User: The target is a bacterial recombinase, possibly just one domain of it: MEKLDKIFSEYVRIRDADANGYVHCYCCGYPIHWTNAQAMHFMNRRHLGTRFNEENVNAGCPPCNMYQNGNLEAYEAHLIREYGDSIIEKLTMLKTTVTKFAPYEIEEMTKHYKMEVKRLKKEKGL

The starting nanobody, numbered sequentially, is: QVQLVESGGGLVQAGGSLRLSCAASGISVSDYAMAWYRQDPGKQRALVARIRISGHTIYDDSVKGRFTISRDNAKNTVHLQMNSLKPEDTAVYYCNALDIVSGEDYWGQGTQVTVSS

The predicted pose of the binder on its target:
């Protein structure tokens, strides 16, 4: 699990980075280099049903990620703008779904995101 | 001033393809989250596809695998390749540019897509 968490975080930050390596924080829009950005979970990362959901996790700045409720409203508004009104209901349902990962599922996800990080780094010249 | 001008709509038989184009002026498409929305009569506009500044793409579930959004920075255009069209894809399609900092967006005039059975 720890390897998957690490590579998934790297994937999200690189996925959300522009060609110059800068992320625009999903909550506040502030530009930050992907190496200083964090993978922000809208539904808390303790919930396995949404922990690796790519809609639930977006790159942002440390201040927005660290403040409880400080930018959750901005996060929610941005999700609704991108995915439509139903996204919150979808993520809520996934969050409450009992989810377990078999060891082989963790390994396959880890392999997948390692390949994606390598591909994206090459594509963006990172 | 910012202008988005859509083209490429029209009448097509079910199973056919169309390629929508959005020409932008007054902005660079590389600096905005660009999207295609559709509007059915009496309904609000609904997201069809988005391409973020990062290049990451987002699709409505109903069009995944059939539609592809792309951006051409050199021509300052955004495209929606629409394959395997169905009658339910009939709608007015709008180009949208979103300023992710301010939350303000810009819209084109729309282009009609009509898919006959």

Reply: Every structure, and every gain, loss or tie in binding, is a computational estimate rather than a measurement.

User: The binder's R52, in CDR2, forms salt bridges with target D16 and E82, hydrogen-bonds to N58 and sits near the like-charged R15. Would R52S be worth keeping?

Reply: No, predicted binding declines sharply. The candidate has no reliable docked position, probably because serine lacks the charge and reach to bridge those acidic residues.

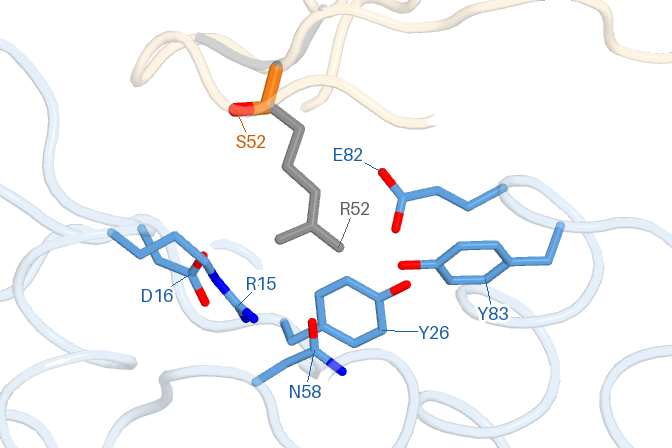
R52S overlaid on the earlier pose near target D16, N58 and E82, with the old side chain gray, the new one orange and target residues blue. Each close-up shows one of several predicted models, with close polar atoms joined by dashes; the discussion ignores those that don't recur across predictions.

User: Up, down or flat: what does R52G, removing that same side chain entirely, do to binding?

Reply: Far down, in the prediction, again without a convincing pose. Both results suggest that this arginine anchors the interface.

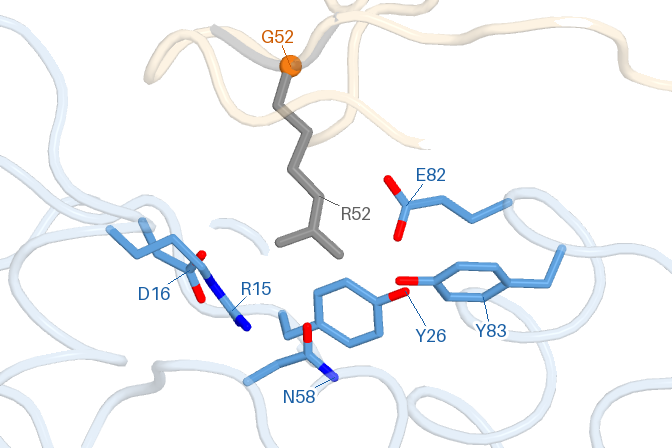
R52G overlaid on the earlier pose near target D16, N58 and E82.

User: The binder's R50, also in CDR2, hydrogen-bonds to target R81's backbone and rests against E82. Is R50N predicted to bind better?

Reply: Yes, and it becomes the current lead. N50 hydrogen-bonds to target E82, binder L47 and I58 also meet E82, and binder I53 reaches target H24. The shorter side chain may let its neighbors settle closer.

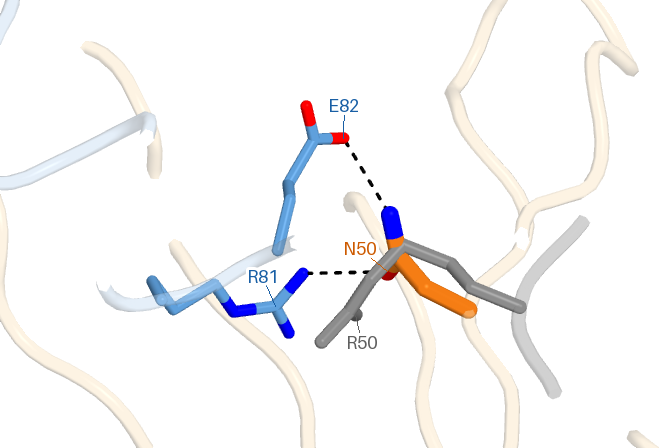
R50N beside target R81 and E82.

User: In CDR2, I53 touches target H24. S54 hydrogen-bonds to target R15's backbone, touches D16 and A17, and bonds to K124 through its own backbone. Could I53L/S54I cost the binder some grip?

Reply: Yes, the predicted grip loosens greatly, and no dependable pose emerges. Isoleucine cannot make serine's side-chain hydrogen bond, but the two mutations' effects cannot be separated.

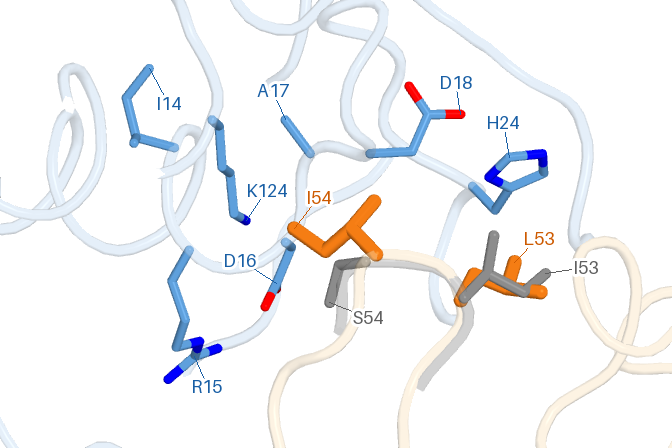
I53L/S54I overlaid on the earlier pose near target R15, D16, H24 and K124.

User: Would I53R alone, changing the residue against target H24, be worth adopting?

Reply: Yes, predicted binding improves, making this the current lead. R53 still lies against H24 and adds a hydrogen bond to it, which likely suits that polar ring. The pose also shifts: binder R52 bonds to target Y83, and binder I100 trades H24 for Y26 and H78. The binder's L47 loses E82, and its S54 loses A17.

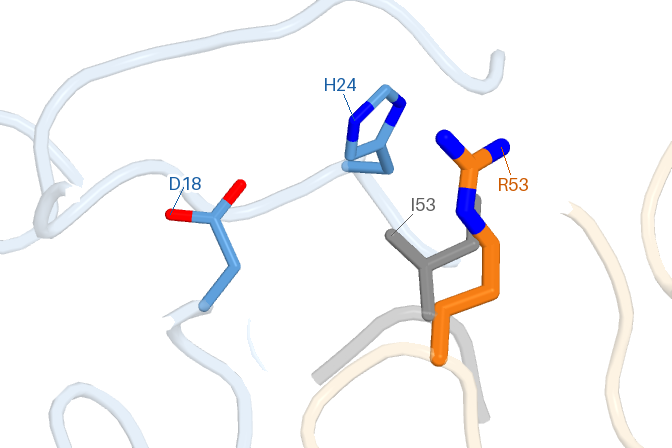
I53R beside target D18 and H24.

User: The binder's S54 still contacts target R15, D16 and K124. Is S54M up, down or flat?

Reply: Steeply down, as modelled, with no trustworthy placement. Methionine is probably too bulky here, and it lacks the hydroxyl for R15's backbone.

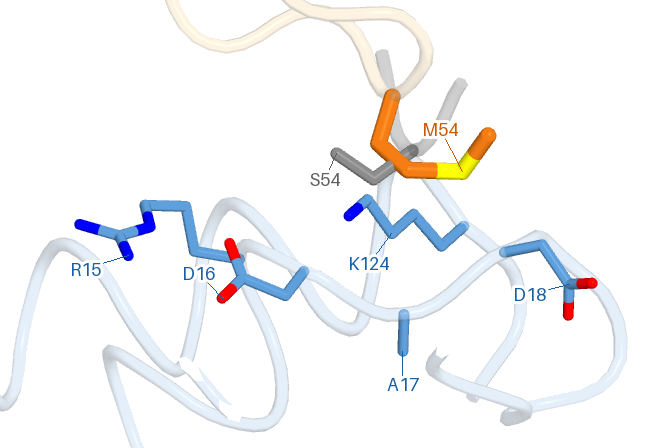
S54M near target R15, D16 and K124.

User: Is S54L, replacing the same serine, predicted to be the better binder?

Reply: No, far worse. L54 leans on target R15 and E54, but serine's hydrogen bonds are gone. Binder N50 and I58 also lose their E82 contacts, and R53 its packing on H24. Leucine seems to disturb the whole loop's fit.

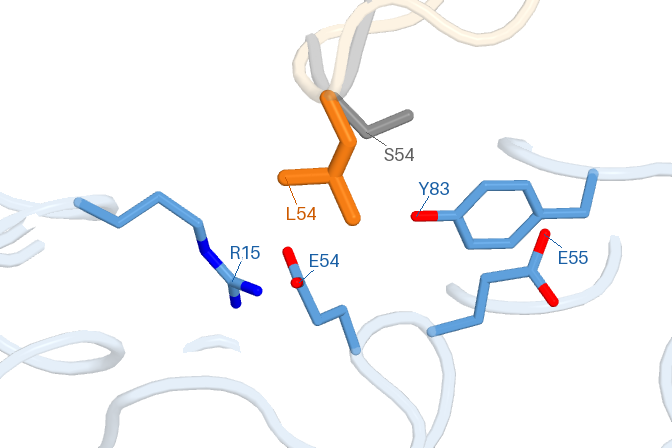
S54L near target R15 and E54, with the old binder overlaid on the new pose.

User: In CDR3, V101 touches target C28 and H78, and its backbone hydrogen-bonds to H78 and R81. Could V101I weaken the hold?

Reply: No, the predicted hold stays about the same, and the current lead stands. I101 keeps those contacts and adds target Y26 and G29. There is apparently room for another carbon, but little reward.

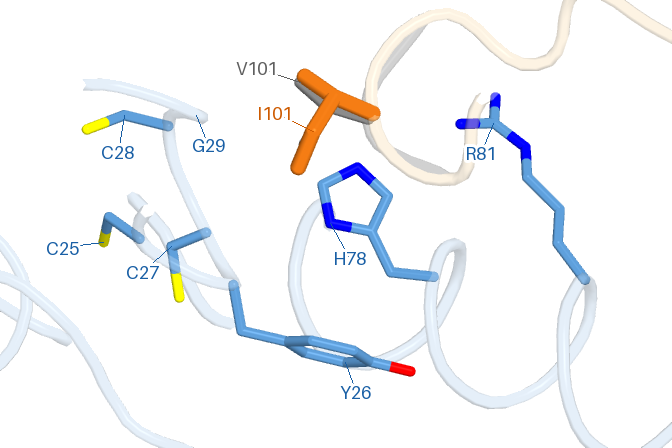
V101I among target Y26, C28, G29, H78 and R81.

User: In CDR2, N50 hydrogen-bonds to target E82, and H56 lies against target R15. Would N50R/H56Y be worth keeping?

Reply: Yes, computed binding improves, and this becomes the current lead. The restored R50 packs against E82, forms a salt bridge with it and bonds to its backbone. Y56 stays on R15 and hydrogen-bonds to target E54, while binder V101 gains target G29. Either mutation could be responsible. The starting R50 had no such salt bridge, so arginine's value may depend on the shifted pose.

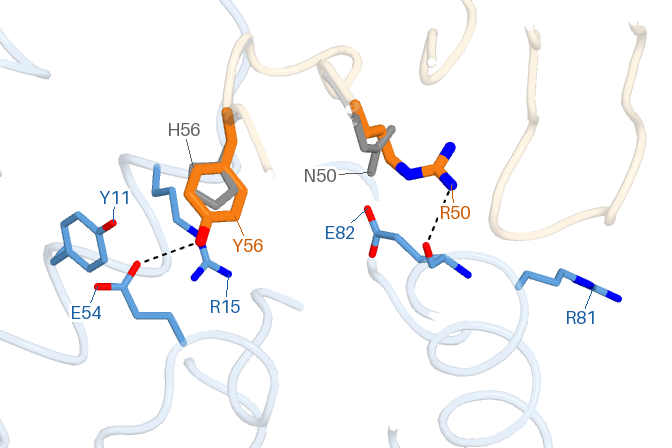
N50R/H56Y near target R15, E54 and E82.

User: S54 retains its contacts with target R15, D16 and K124, while S102 in CDR3 only grazes target R81. Up, down or flat for S54G/S102P?

Reply: Down, by a large predicted margin. G54 keeps only the backbone bond to K124, and P102 makes no lasting contact. Binder R53 gains a salt bridge to target D18, and binder G103 a backbone bond to R81, but I100 and V101 lose their backbone bonds to the target. The missing hydroxyl, a proline-distorted CDR3, or both could explain it.

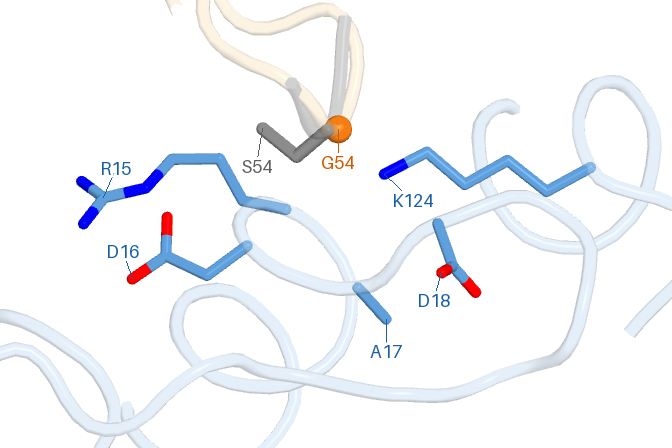
The S54G mutation near target R15, D16 and K124.

User: Is S54D/L98A predicted to bind better? It changes that serine along with CDR3's L98, which rests on target R81.

Reply: No, much worse, with no credible pose. Aspartate may be repelled by target D16, and alanine offers R81 less surface, though neither is isolated here.

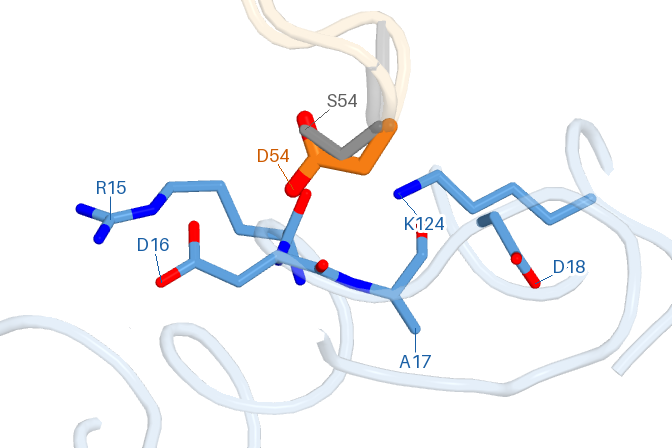
The S54D mutation overlaid on the earlier pose near target R15, D16 and D18.

User: Could S54N, at the same spot by target R15 and D16, loosen the grip?

Reply: Yes, the modelled grip is far looser. N54 touches both and hydrogen-bonds to D16, but no longer bonds to R15's backbone or K124. Binder R52 gains packing on E82, while R50 loses its salt bridge and Y56 its bond to target E54. Polarity alone seems insufficient without serine's small size.

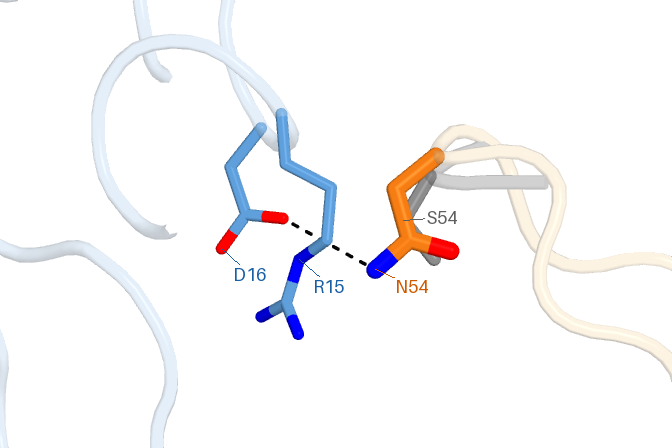
S54N beside target R15 and D16, with the old binder overlaid on the new pose.

User: In CDR2, I58 sits against target E82 and Y83, while CDR3's G103 just brushes target R81. Would I58R/G103R be worth adopting?

Reply: No, predicted binding falls heavily, and the pose moves. R58 leaves its old partners for a salt bridge with target E55. R103 touches target H78, bonds to C27's backbone and uses its own backbone to bond to R81. Binder R53 pairs with target D18. However, binder I100 loses Y26 and its bond to R81, and V101 its bond to H78. The new contacts apparently cannot replace the old fit.

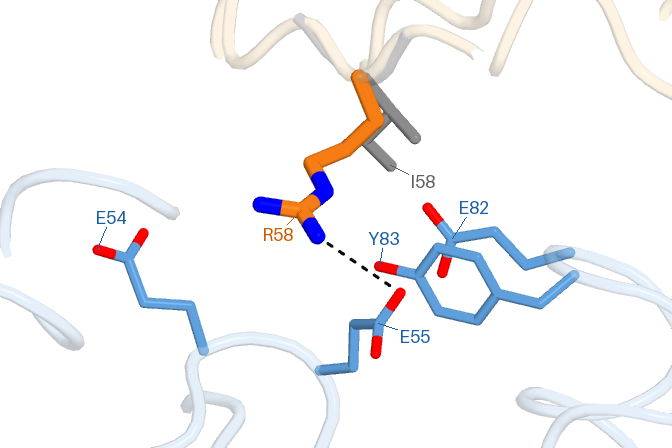
The I58R mutation near target E55, E82 and Y83.

User: The binder's R50 holds target E82 by packing, a salt bridge and a hydrogen bond. Does R50S send binding up, down or flat?

Reply: Far down, by prediction. The pose shifts, and S50 finds no stable partner. Arginine and asparagine both reach E82, whereas serine is probably too short.

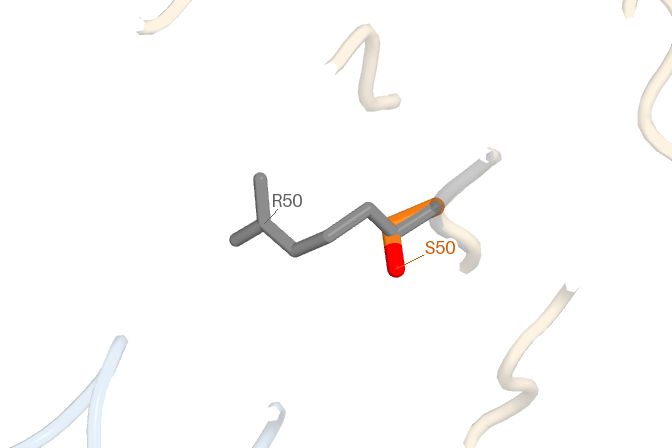
R50S with the old binder overlaid on the new pose and no target residue close enough to draw.

User: The binder's R53 packs against and hydrogen-bonds to target H24, and G103 skims target R81. Is R53H/G103L predicted to be better?

Reply: No, it is predicted worse. H53 touches H24 without the hydrogen bond, while L103 meets target H78 and bonds to R81 through its backbone. Binder D105 gains a salt bridge with R81, but I100 returns to H24, giving up Y26, H78 and its R81 bond. The weaker H24 contact or the rearranged CDR3 could be the cause.

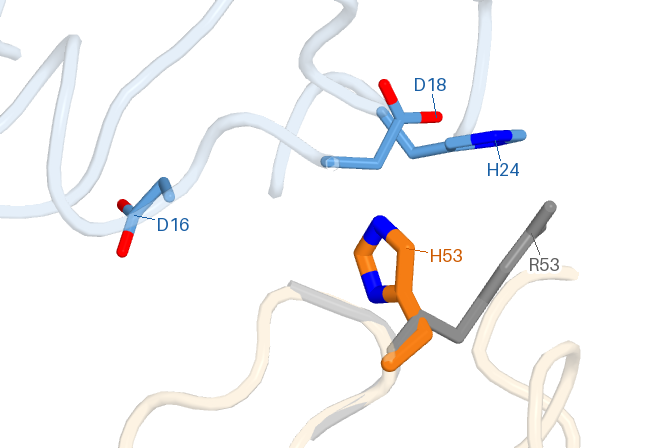
The R53H mutation near target D16, D18 and H24.

User: Which design comes out best overall?

Reply: The current lead, carrying I53R/H56Y with position 50 back to arginine. It has a confidently modelled interface and is predicted to bind far better than the start: QVQLVESGGGLVQAGGSLRLSCAASGISVSDYAMAWYRQDPGKQRALVARIRRSGYTIYDDSVKGRFTISRDNAKNTVHLQMNSLKPEDTAVYYCNALDIVSGEDYWGQGTQVTVSS

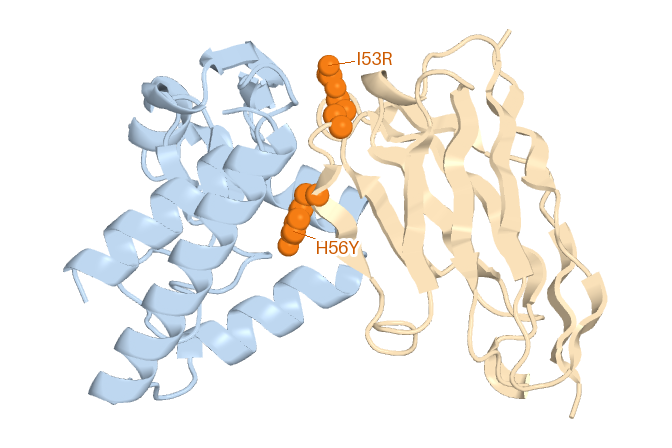
The final complex, with the target pale blue, the binder pale orange and side chains that differ from the start as orange spheres.

User: What does this target want from a binder?

Reply: The predictions favor a polar CDR2. Arginine at 52 bridges target D16 and E82, and position 50 needs a polar side chain that reaches E82, arginine in the final pose. Arginine at 53 bonds to target H24, and a small serine at 54 bonds to R15's backbone. Tyrosine at 56 fits target R15 and E54, though it is never tested alone.

The favored design also has hydrophobic I58 against target E82 and Y83, and L98, I100 and either valine or isoleucine at 101 along the patch formed by target Y26, H78 and R81. The predictions argue against shortening R52, putting serine at 50 or replacing S54. Less certainly, they disfavor proline at 102 and bulk at 103, which appear only in paired mutations and accompany lost CDR3 backbone bonds.